Designing a nanobody against an Alicyclobacillus cupin domain-containing protein

The target, a cupin domain-containing protein from Alicyclobacillus or possibly one domain of it, has this sequence: MEVQRDTPERHHAKHTHPTHEILLIVSGSITFHLGEDDYVCTSGDRLYLLVNTLHASIAGEKGCLYVISIK

The starting nanobody has this sequence: QVQLVESGGGLVQAGGSLRLSCAASGSISDIVLYGWYRQAPGKQRDFLAVIFDNGDTDYADSVKGRFTISRDNAKNTAYLQMNSLKVEDTAVYYCAALLLSDLGRLYWGQGTQVTVSS

This is the structural model for those sequences.
């Protein structure tokens, strides 16, 4: 389990992970860009990232606090 | 199954204080975090505070210095101490928990009403 704190509008460039990940949004917002789709996540939302999924993200105006779990 | 039950809500005058409790029961694993949220009528649910199992905390800017989250792991209970209450703090207050046995899901309580009068 890892806790991630993104500052307002923080950008994470496209990358992959060799593991499945579950992201749970605790506060703020973050938009994930997966393939050709965008997923806007806010408090209480979760996002399941399959192994080797290319994704990027940008935090909202208030930043984002989220928990990353490896499965 | 896990249940969260909030208590300690009620009517309070502006400038007053309340302490909310969130008791977890059922098939409890270790609780990784508790969170407090609130929702006023016609508004989205707002984050207030979180406390992790290592004691780390975080607060929304709107409540820093006024609200304090804490936890008692022996009782599987979280608390929200709310001081210097304002009419704007009127809302239903919800507790949430993340269990080590189910890291992909927040468990939510049913909420407790807090009403702050001028």
């Amino acid at each position: 389990m890892e806790v991630q704190r993104d500052t307002p509008e923080r950008h994470h460039a496209k990358h992959t992970h060799p593991t499945h990940e579950i992201l749970l949004i605790v506060s703020g917002s973050i938009t994930f860009h997966l393939g050709e789709d965008d997923y806007v996540c806010t408090s209480g939302d979760r996002l399941y990232l399959l192994v080797n999924t290319l994704h990027a993200s940008i935090a909202g105006e208030k930043g984002c606090l989220y928990v990353i779990s490896i499965k | 199954q896990v249940q969260l039950v909030e208590s300690g809500g009620g009517l309070v005058q502006a400038g007053g204080s309340l302490r909310l409790s969130c008791a977890a029961s059922g098939s409890i694993s270790d609780i990784v975090l508790y969170g407090w949220y609130r929702q006023a009528p016609g508004k989205q649910r707002d984050f207030l505070a979180v406390i992790f199992d290592n004691g780390d905390t975080d607060y929304a800017d709107s409540v820093k210095g006024r609200f304090t989250i804490s936890r008692d792991n022996a009782k599987n209970t979280a608390y929200l101490q709310m001081n210097s209450l304002k009419v704007e703090d009127t809302a239903v207050y919800y507790c949430a928990a993340l269990l080590l046995s189910d890291l992909g899901r927040l468990y939510w309580g049913q909420g407790t009403q807090v009403t702050v009068s001028s």

Numbering is sequential along each chain and follows no antibody scheme. The site lies mostly on strands, where the target's nonpolar Val3, Leu24, Val26 and Leu65 are joined by its charged Arg5 and Arg46. The nanobody meets it with framework residues and all three binding loops, CDR1 to CDR3.

Nothing here is measured in a lab: every structure is a prediction, and every effect is judged from the computed interface. Each step mutates the baseline, the best design so far. Residues belong to the nanobody unless marked as the target's.

What happens when Gly104 to Ser adds a small side chain in CDR3? The predicted effect is positive, and Ser104 enters the baseline. The backbone hydrogen bond to target Arg46 persists. Elsewhere, Arg45 gains a hydrogen bond to the backbone of target Ser43, Phe52 replaces Asp58 against target Leu65, and Leu103 reaches target Met1, while Leu106 eases off target Leu24. Serine is less flexible than glycine and may steady the loop.

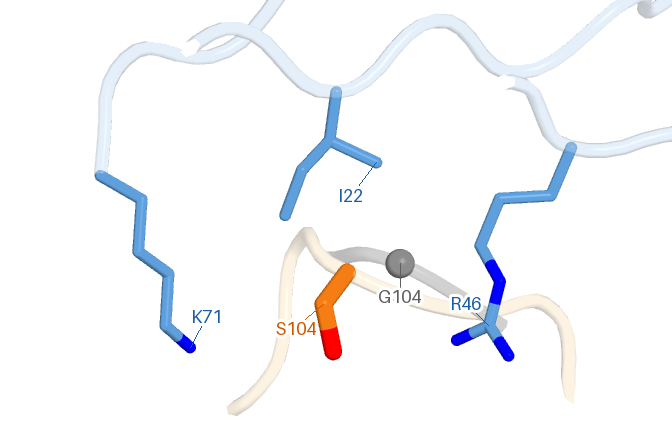
Gly104 to Ser is shown with the old residue in gray, the new in orange, and target Ile22, Arg46 and Lys71 in blue. In every panel, a dashed line is a polar contact in that particular model; a bond that most other predictions lack is treated as absent in the text.

How does Phe52 to Leu in CDR2 fare? It is expected to hurt, so Phe52 stays. The ring touches target Val3 and Leu65, whereas leucine keeps only Val3. Leu103 also loses its backbone hydrogen bond to target Ser69, and Trp108 leaves target Gly44. Leucine may be too small to span this nonpolar patch.

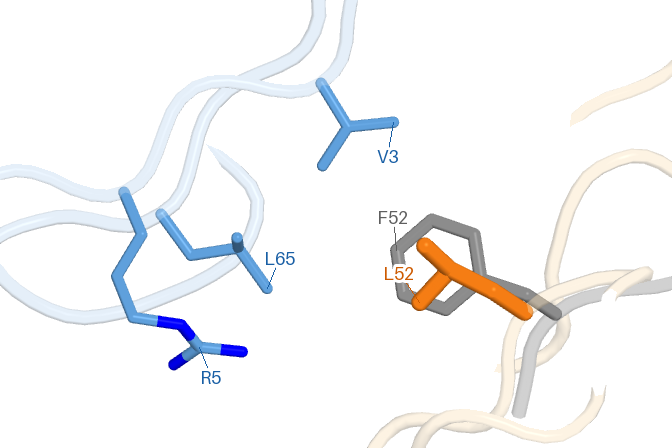
Phe52 to Leu is shown with target Val3, Arg5 and Leu65.

What comes of combining Leu98 to Phe, Arg105 to His and Leu106 to Ile in CDR3? The predicted effect is strongly negative, and all are dropped. In the baseline, Leu98 rests against target Leu24 and Val67, while the other two only graze the surface. The mutant cannot be placed reliably on the target, and no single mutation can be blamed.

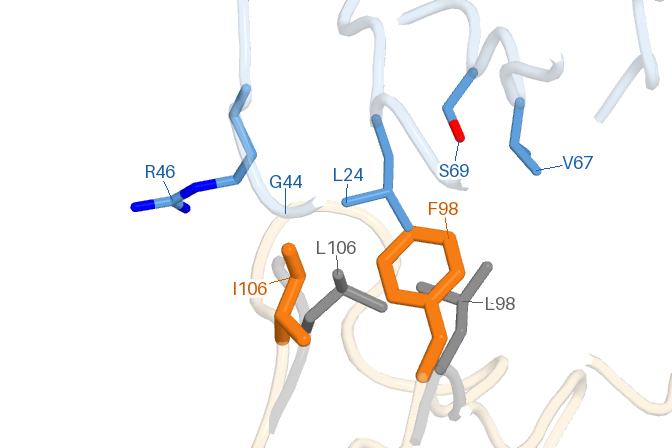
Leu98 to Phe and Leu106 to Ile appear with target Leu24, Gly44, Arg46, Val67 and Ser69.

What does Phe52 to Tyr do? It is expected to hurt badly and is discarded. Tyrosine adds only a hydroxyl to the ring that meets target Val3 and Leu65. Burying that polar group without a partner could be costly, but the mutant's position is too uncertain to confirm this.

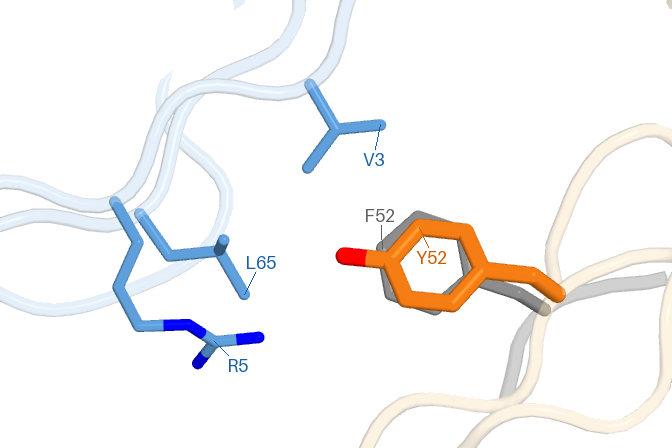
Phe52 to Tyr is shown with target Val3, Arg5 and Leu65.

How does the design respond to Val32 to Phe in CDR1? The prediction is essentially unchanged, so Val32 remains. Phenylalanine keeps valine's contact with target Met1 and extends to target Val3 and Val67. Leu103, however, loses its backbone hydrogen bond to target Ser69, which may offset the extra packing.

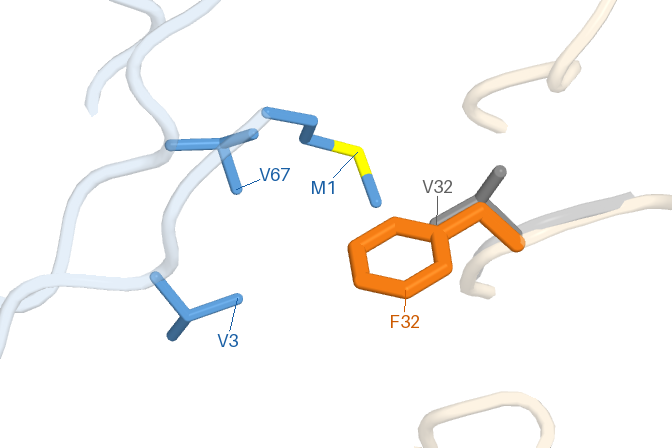
Val32 to Phe appears with target Met1, Val3 and Val67.

What follows from Leu103 to Asp in CDR3? This mutation is expected to help and joins the baseline. Leucine lies against target Met1 and Ser69, bonding to the latter through its backbone. Aspartate gives up target Met1, still touches and hydrogen-bonds to target Ser69, and forms a salt bridge with target Lys71. That pairing of opposite charges probably explains the gain, even as Leu98 slips off target Leu24.

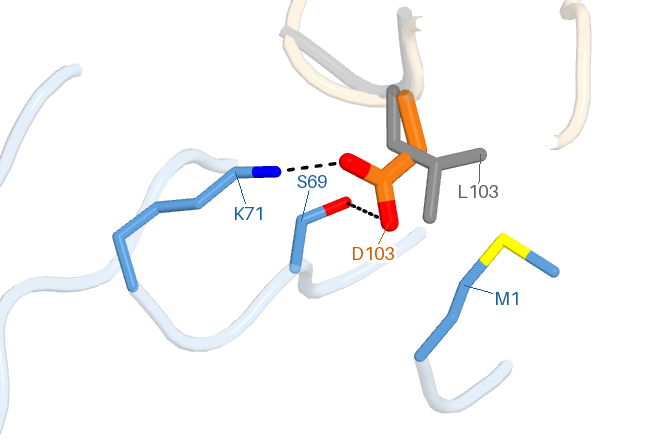
Leu103 to Asp is shown with target Met1, Ser69 and Lys71.

What is the effect of Leu99 to Pro in CDR3? It is predicted to be neutral, and the baseline stands. Neither residue holds a consistent contact with the target, although neighboring Leu98 regains target Leu24. The loop seems to tolerate proline's constrained backbone here.

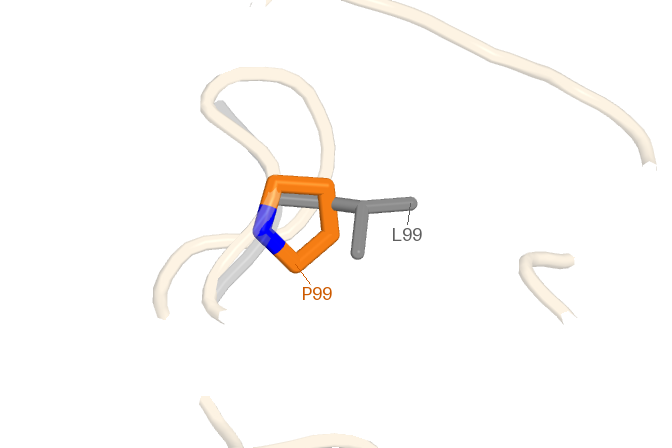
Leu99 to Pro is shown with no target residue near enough to draw.

How does Leu98 to Val turn out? The predicted effect is negative, so Leu98 is kept. Leucine touches target Val67, while valine meets target Leu24 instead. Ser104 gains contact with target Ile22 and Leu106 with target Gly44, without making up the loss. The shorter side chain may fill this space less well.

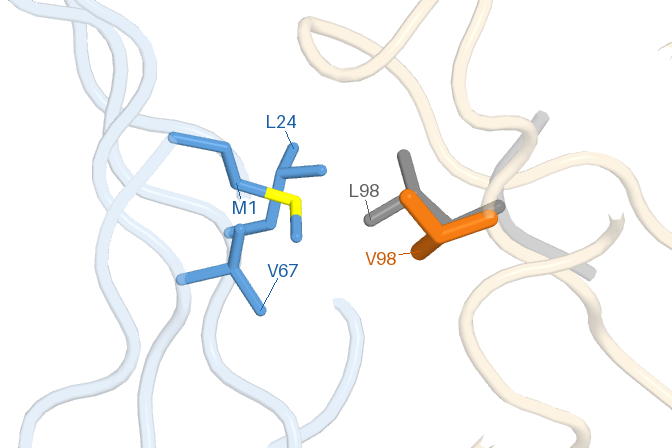
Leu98 to Val appears with target Met1, Leu24 and Val67.

What if Ser104 to Gly restores the starting residue? This step is expected to hurt greatly, and serine stays. The backbone hydrogen bond to target Arg46 gives way to glancing contacts. Asp103 loses its hydrogen bond to target Ser69, Leu98 leaves target Val67, and Trp108 leaves target Gly44. Despite some new packing by Leu98 and Asp103, the pattern suggests a loosened loop.

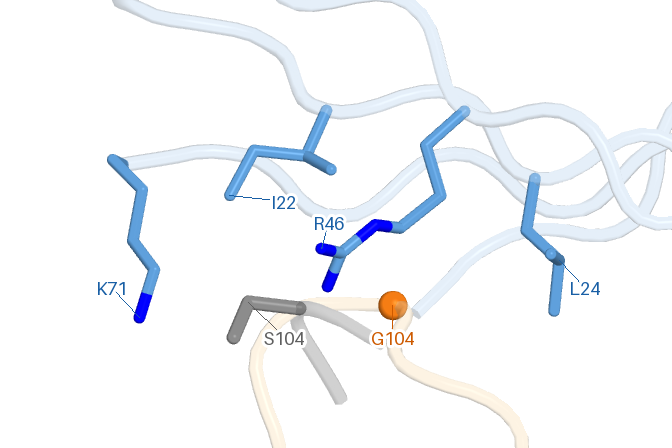
Ser104 to Gly is shown with target Ile22, Leu24, Arg46 and Lys71.

What happens when Asp58 to Glu lengthens an acidic side chain in CDR2? Little difference is predicted, and Asp58 remains. Both form a salt bridge with target Arg5, and glutamate also lies against it. Charge seems to matter more than length.

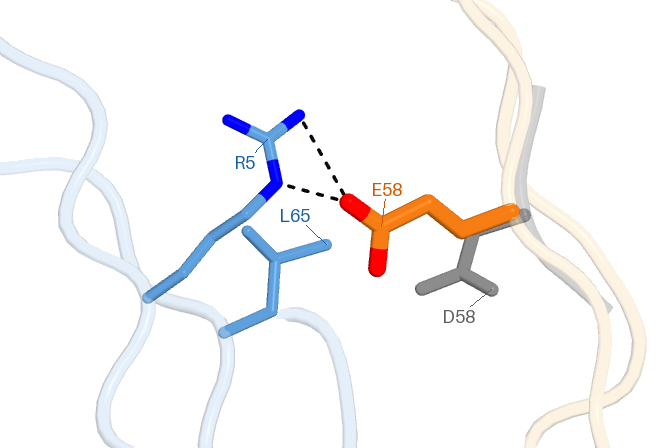
Asp58 to Glu appears with target Arg5 and Leu65.

Where does Asp103 to Phe lead? Its predicted effect is sharply negative, so it is dropped. The ring touches target Met1 and Ser69, but the hydrogen bond to that serine and the salt bridge to target Lys71 vanish. As with leucine, nonpolar contact appears a poor substitute for these polar bonds.

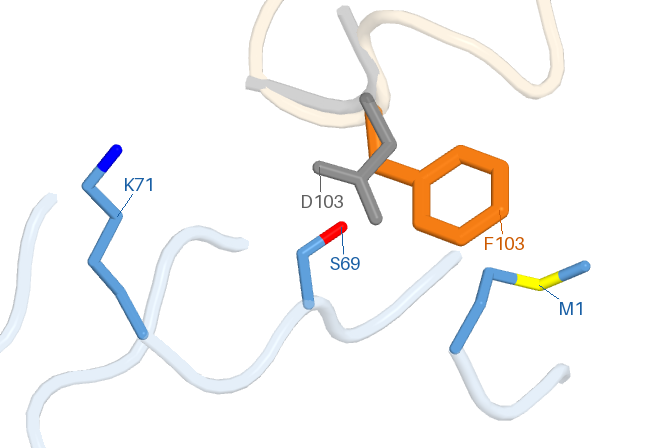
Asp103 to Phe is shown with target Met1, Ser69 and Lys71.

How does Val50 to Ile in CDR2 fare? It is expected to hurt severely, and Val50 stays. Valine sits against target Val26, while the mutant has no dependable modelled placement. There may be no room for an extra carbon, though no contacts are available to show it.

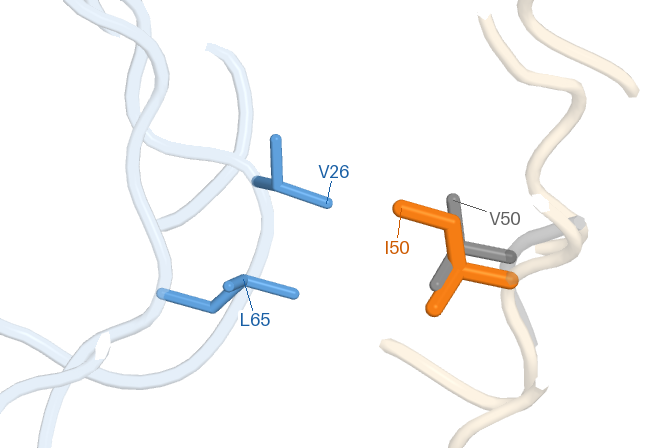
Val50 to Ile appears with target Val26 and Leu65.

What do Leu98 to Arg, Asp103 to Glu and Arg105 to Thr do together? A large negative effect is predicted, and none is kept. Beforehand, Leu98 touches target Val67, Asp103 bonds to target Ser69 and Lys71, and Arg105 brushes target Leu24. Afterward, the complex is too uncertain to read. A charge in the nonpolar setting of position 98 could be costly, but this step does not isolate it.

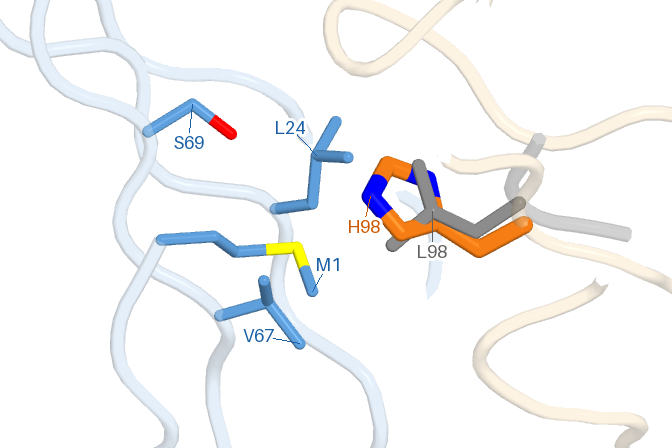
Leu98 to His appears with target Met1, Leu24, Val67 and Ser69.

Before that combination, and on the same baseline, what does Leu98 to His do alone? It is expected to hurt greatly and is discarded. Like valine, histidine trades target Val67 for target Leu24. Its polar ring probably suits this hydrophobic surface less well than leucine does.

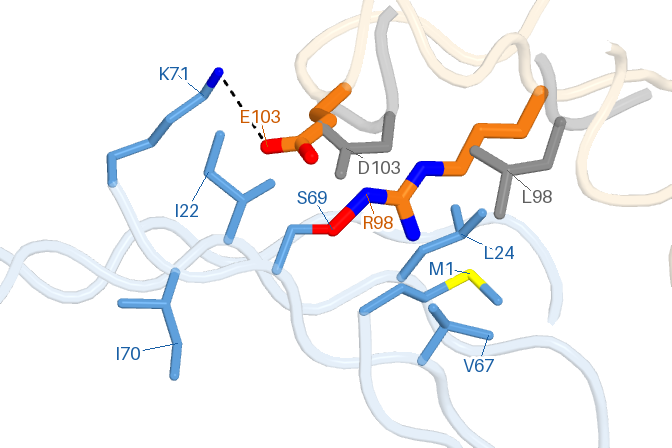
Asp103 to Glu and Leu98 to Arg appear with target residues including Leu24, Val67, Ser69 and Lys71.

What results from Val32 to Tyr, Asp58 to His and Leu106 to His? The predicted effect is strongly negative, leaving the baseline as it is. Tyr32 keeps target Met1 and adds target Val67. His106, where leucine only skims the surface, meets target Leu24 and hydrogen-bonds to target Arg46 and the backbone of target Gly44. His58 swaps the salt bridge with target Arg5 for a hydrogen bond and touches target Leu65, which Phe52 loses. The missing charge pair may outweigh the additions, but the mutations cannot be separated.

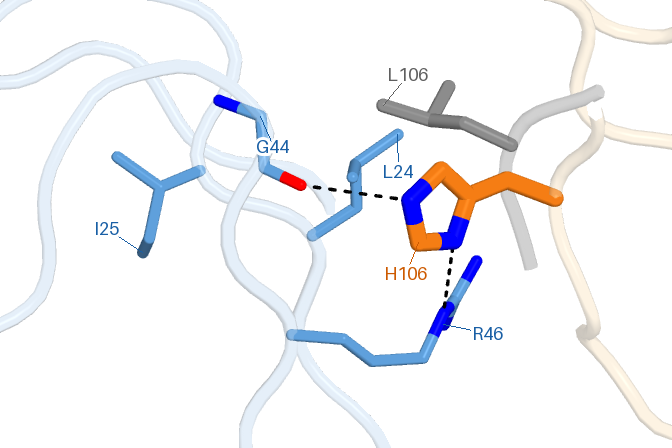
Leu106 to His is shown with target Leu24, Ile25, Gly44 and Arg46.

How does the design take Ser104 to Phe? The prediction hardly moves, so Ser104 remains. The ring spreads across target Met1, Ile22 through Leu24, and Val67 through Ser69. Asp103 takes over the backbone hydrogen bond to target Arg46 but loses its bonds to target Ser69 and Lys71. New packing and lost polar bonds may roughly cancel.

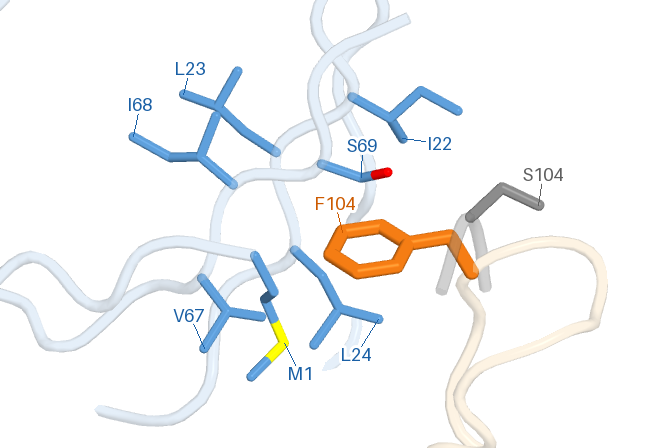
Ser104 to Phe appears with target residues including Met1, Ile22, Leu24, Val67 and Ser69.

What comes of Val32 to Phe, Phe52 to Trp and Leu99 to Pro together? They are expected to help, and all enter the baseline. Phe32 adds target Val3 and Val67 to its contact with target Met1. Trp52 keeps target Val3 and Leu65 and adds target Val67, while Pro99 makes no lasting contact. Asp58 regains target Leu65, and Leu98 shifts from target Val67 to Leu24. Broader aromatic coverage may explain the gain. Phe32 and Pro99 each look neutral in earlier steps, but Trp52 is never tried alone, so credit goes to the combination.

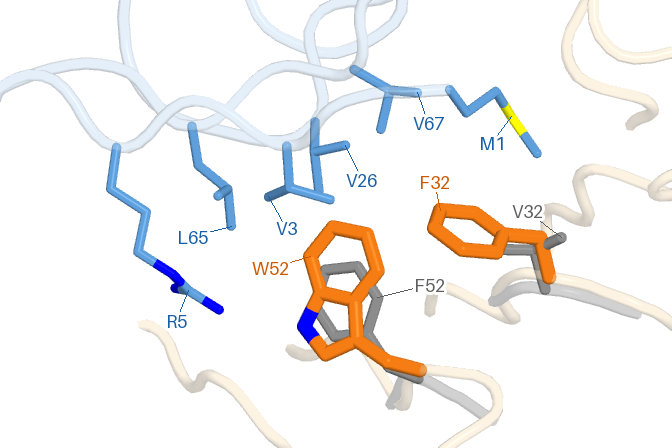
Phe52 to Trp and Val32 to Phe appear with target Met1, Val3, Arg5, Val26, Leu65 and Val67.

This last baseline is the best design overall, carrying Val32 to Phe, Phe52 to Trp, Leu99 to Pro, Leu103 to Asp and Gly104 to Ser. Its predicted advantage over the start is large, and its interface is modelled with moderate confidence.

Its sequence is: QVQLVESGGGLVQAGGSLRLSCAASGSISDIFLYGWYRQAPGKQRDFLAVIWDNGDTDYADSVKGRFTISRDNAKNTAYLQMNSLKVEDTAVYYCAALPLSDDSRLYWGQGTQVTVSS

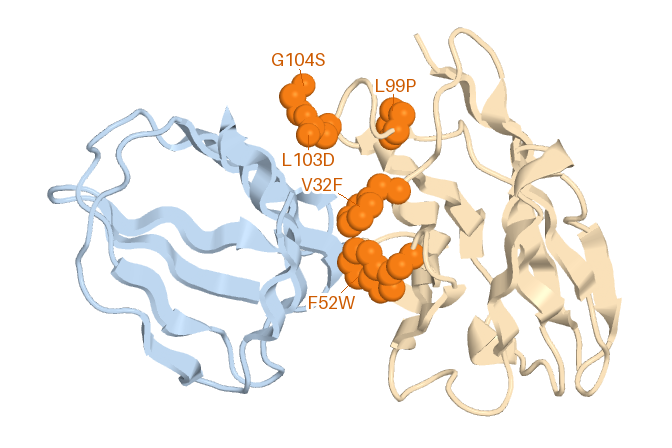
The final complex is shown with the target in pale blue, the nanobody in pale orange, and side chains that differ from the start as orange spheres.

Against this target, the predictions favor nonpolar packing supported by acidic side chains: aspartate at 103 for target Ser69 and Lys71, and aspartate or glutamate at 58 for target Arg5. They favor Phe32 and Trp52, accompanied by Pro99, over the patch formed by target Met1, Val3, Leu65 and Val67. They also favor valine at 50 against target Val26, leucine at 98 near target Leu24 and Val67, and serine at 104 beside target Arg46, though phenylalanine there does about as well. Framework Tyr37, Arg45, Phe47 and Trp108 contact the target too, but remain untested.

The predictions disfavor glycine at 104, leucine or phenylalanine at 103, leucine or tyrosine at 52, isoleucine at 50, and valine or histidine at 98. Added contacts bring no predicted gain in the steps that give up a salt bridge.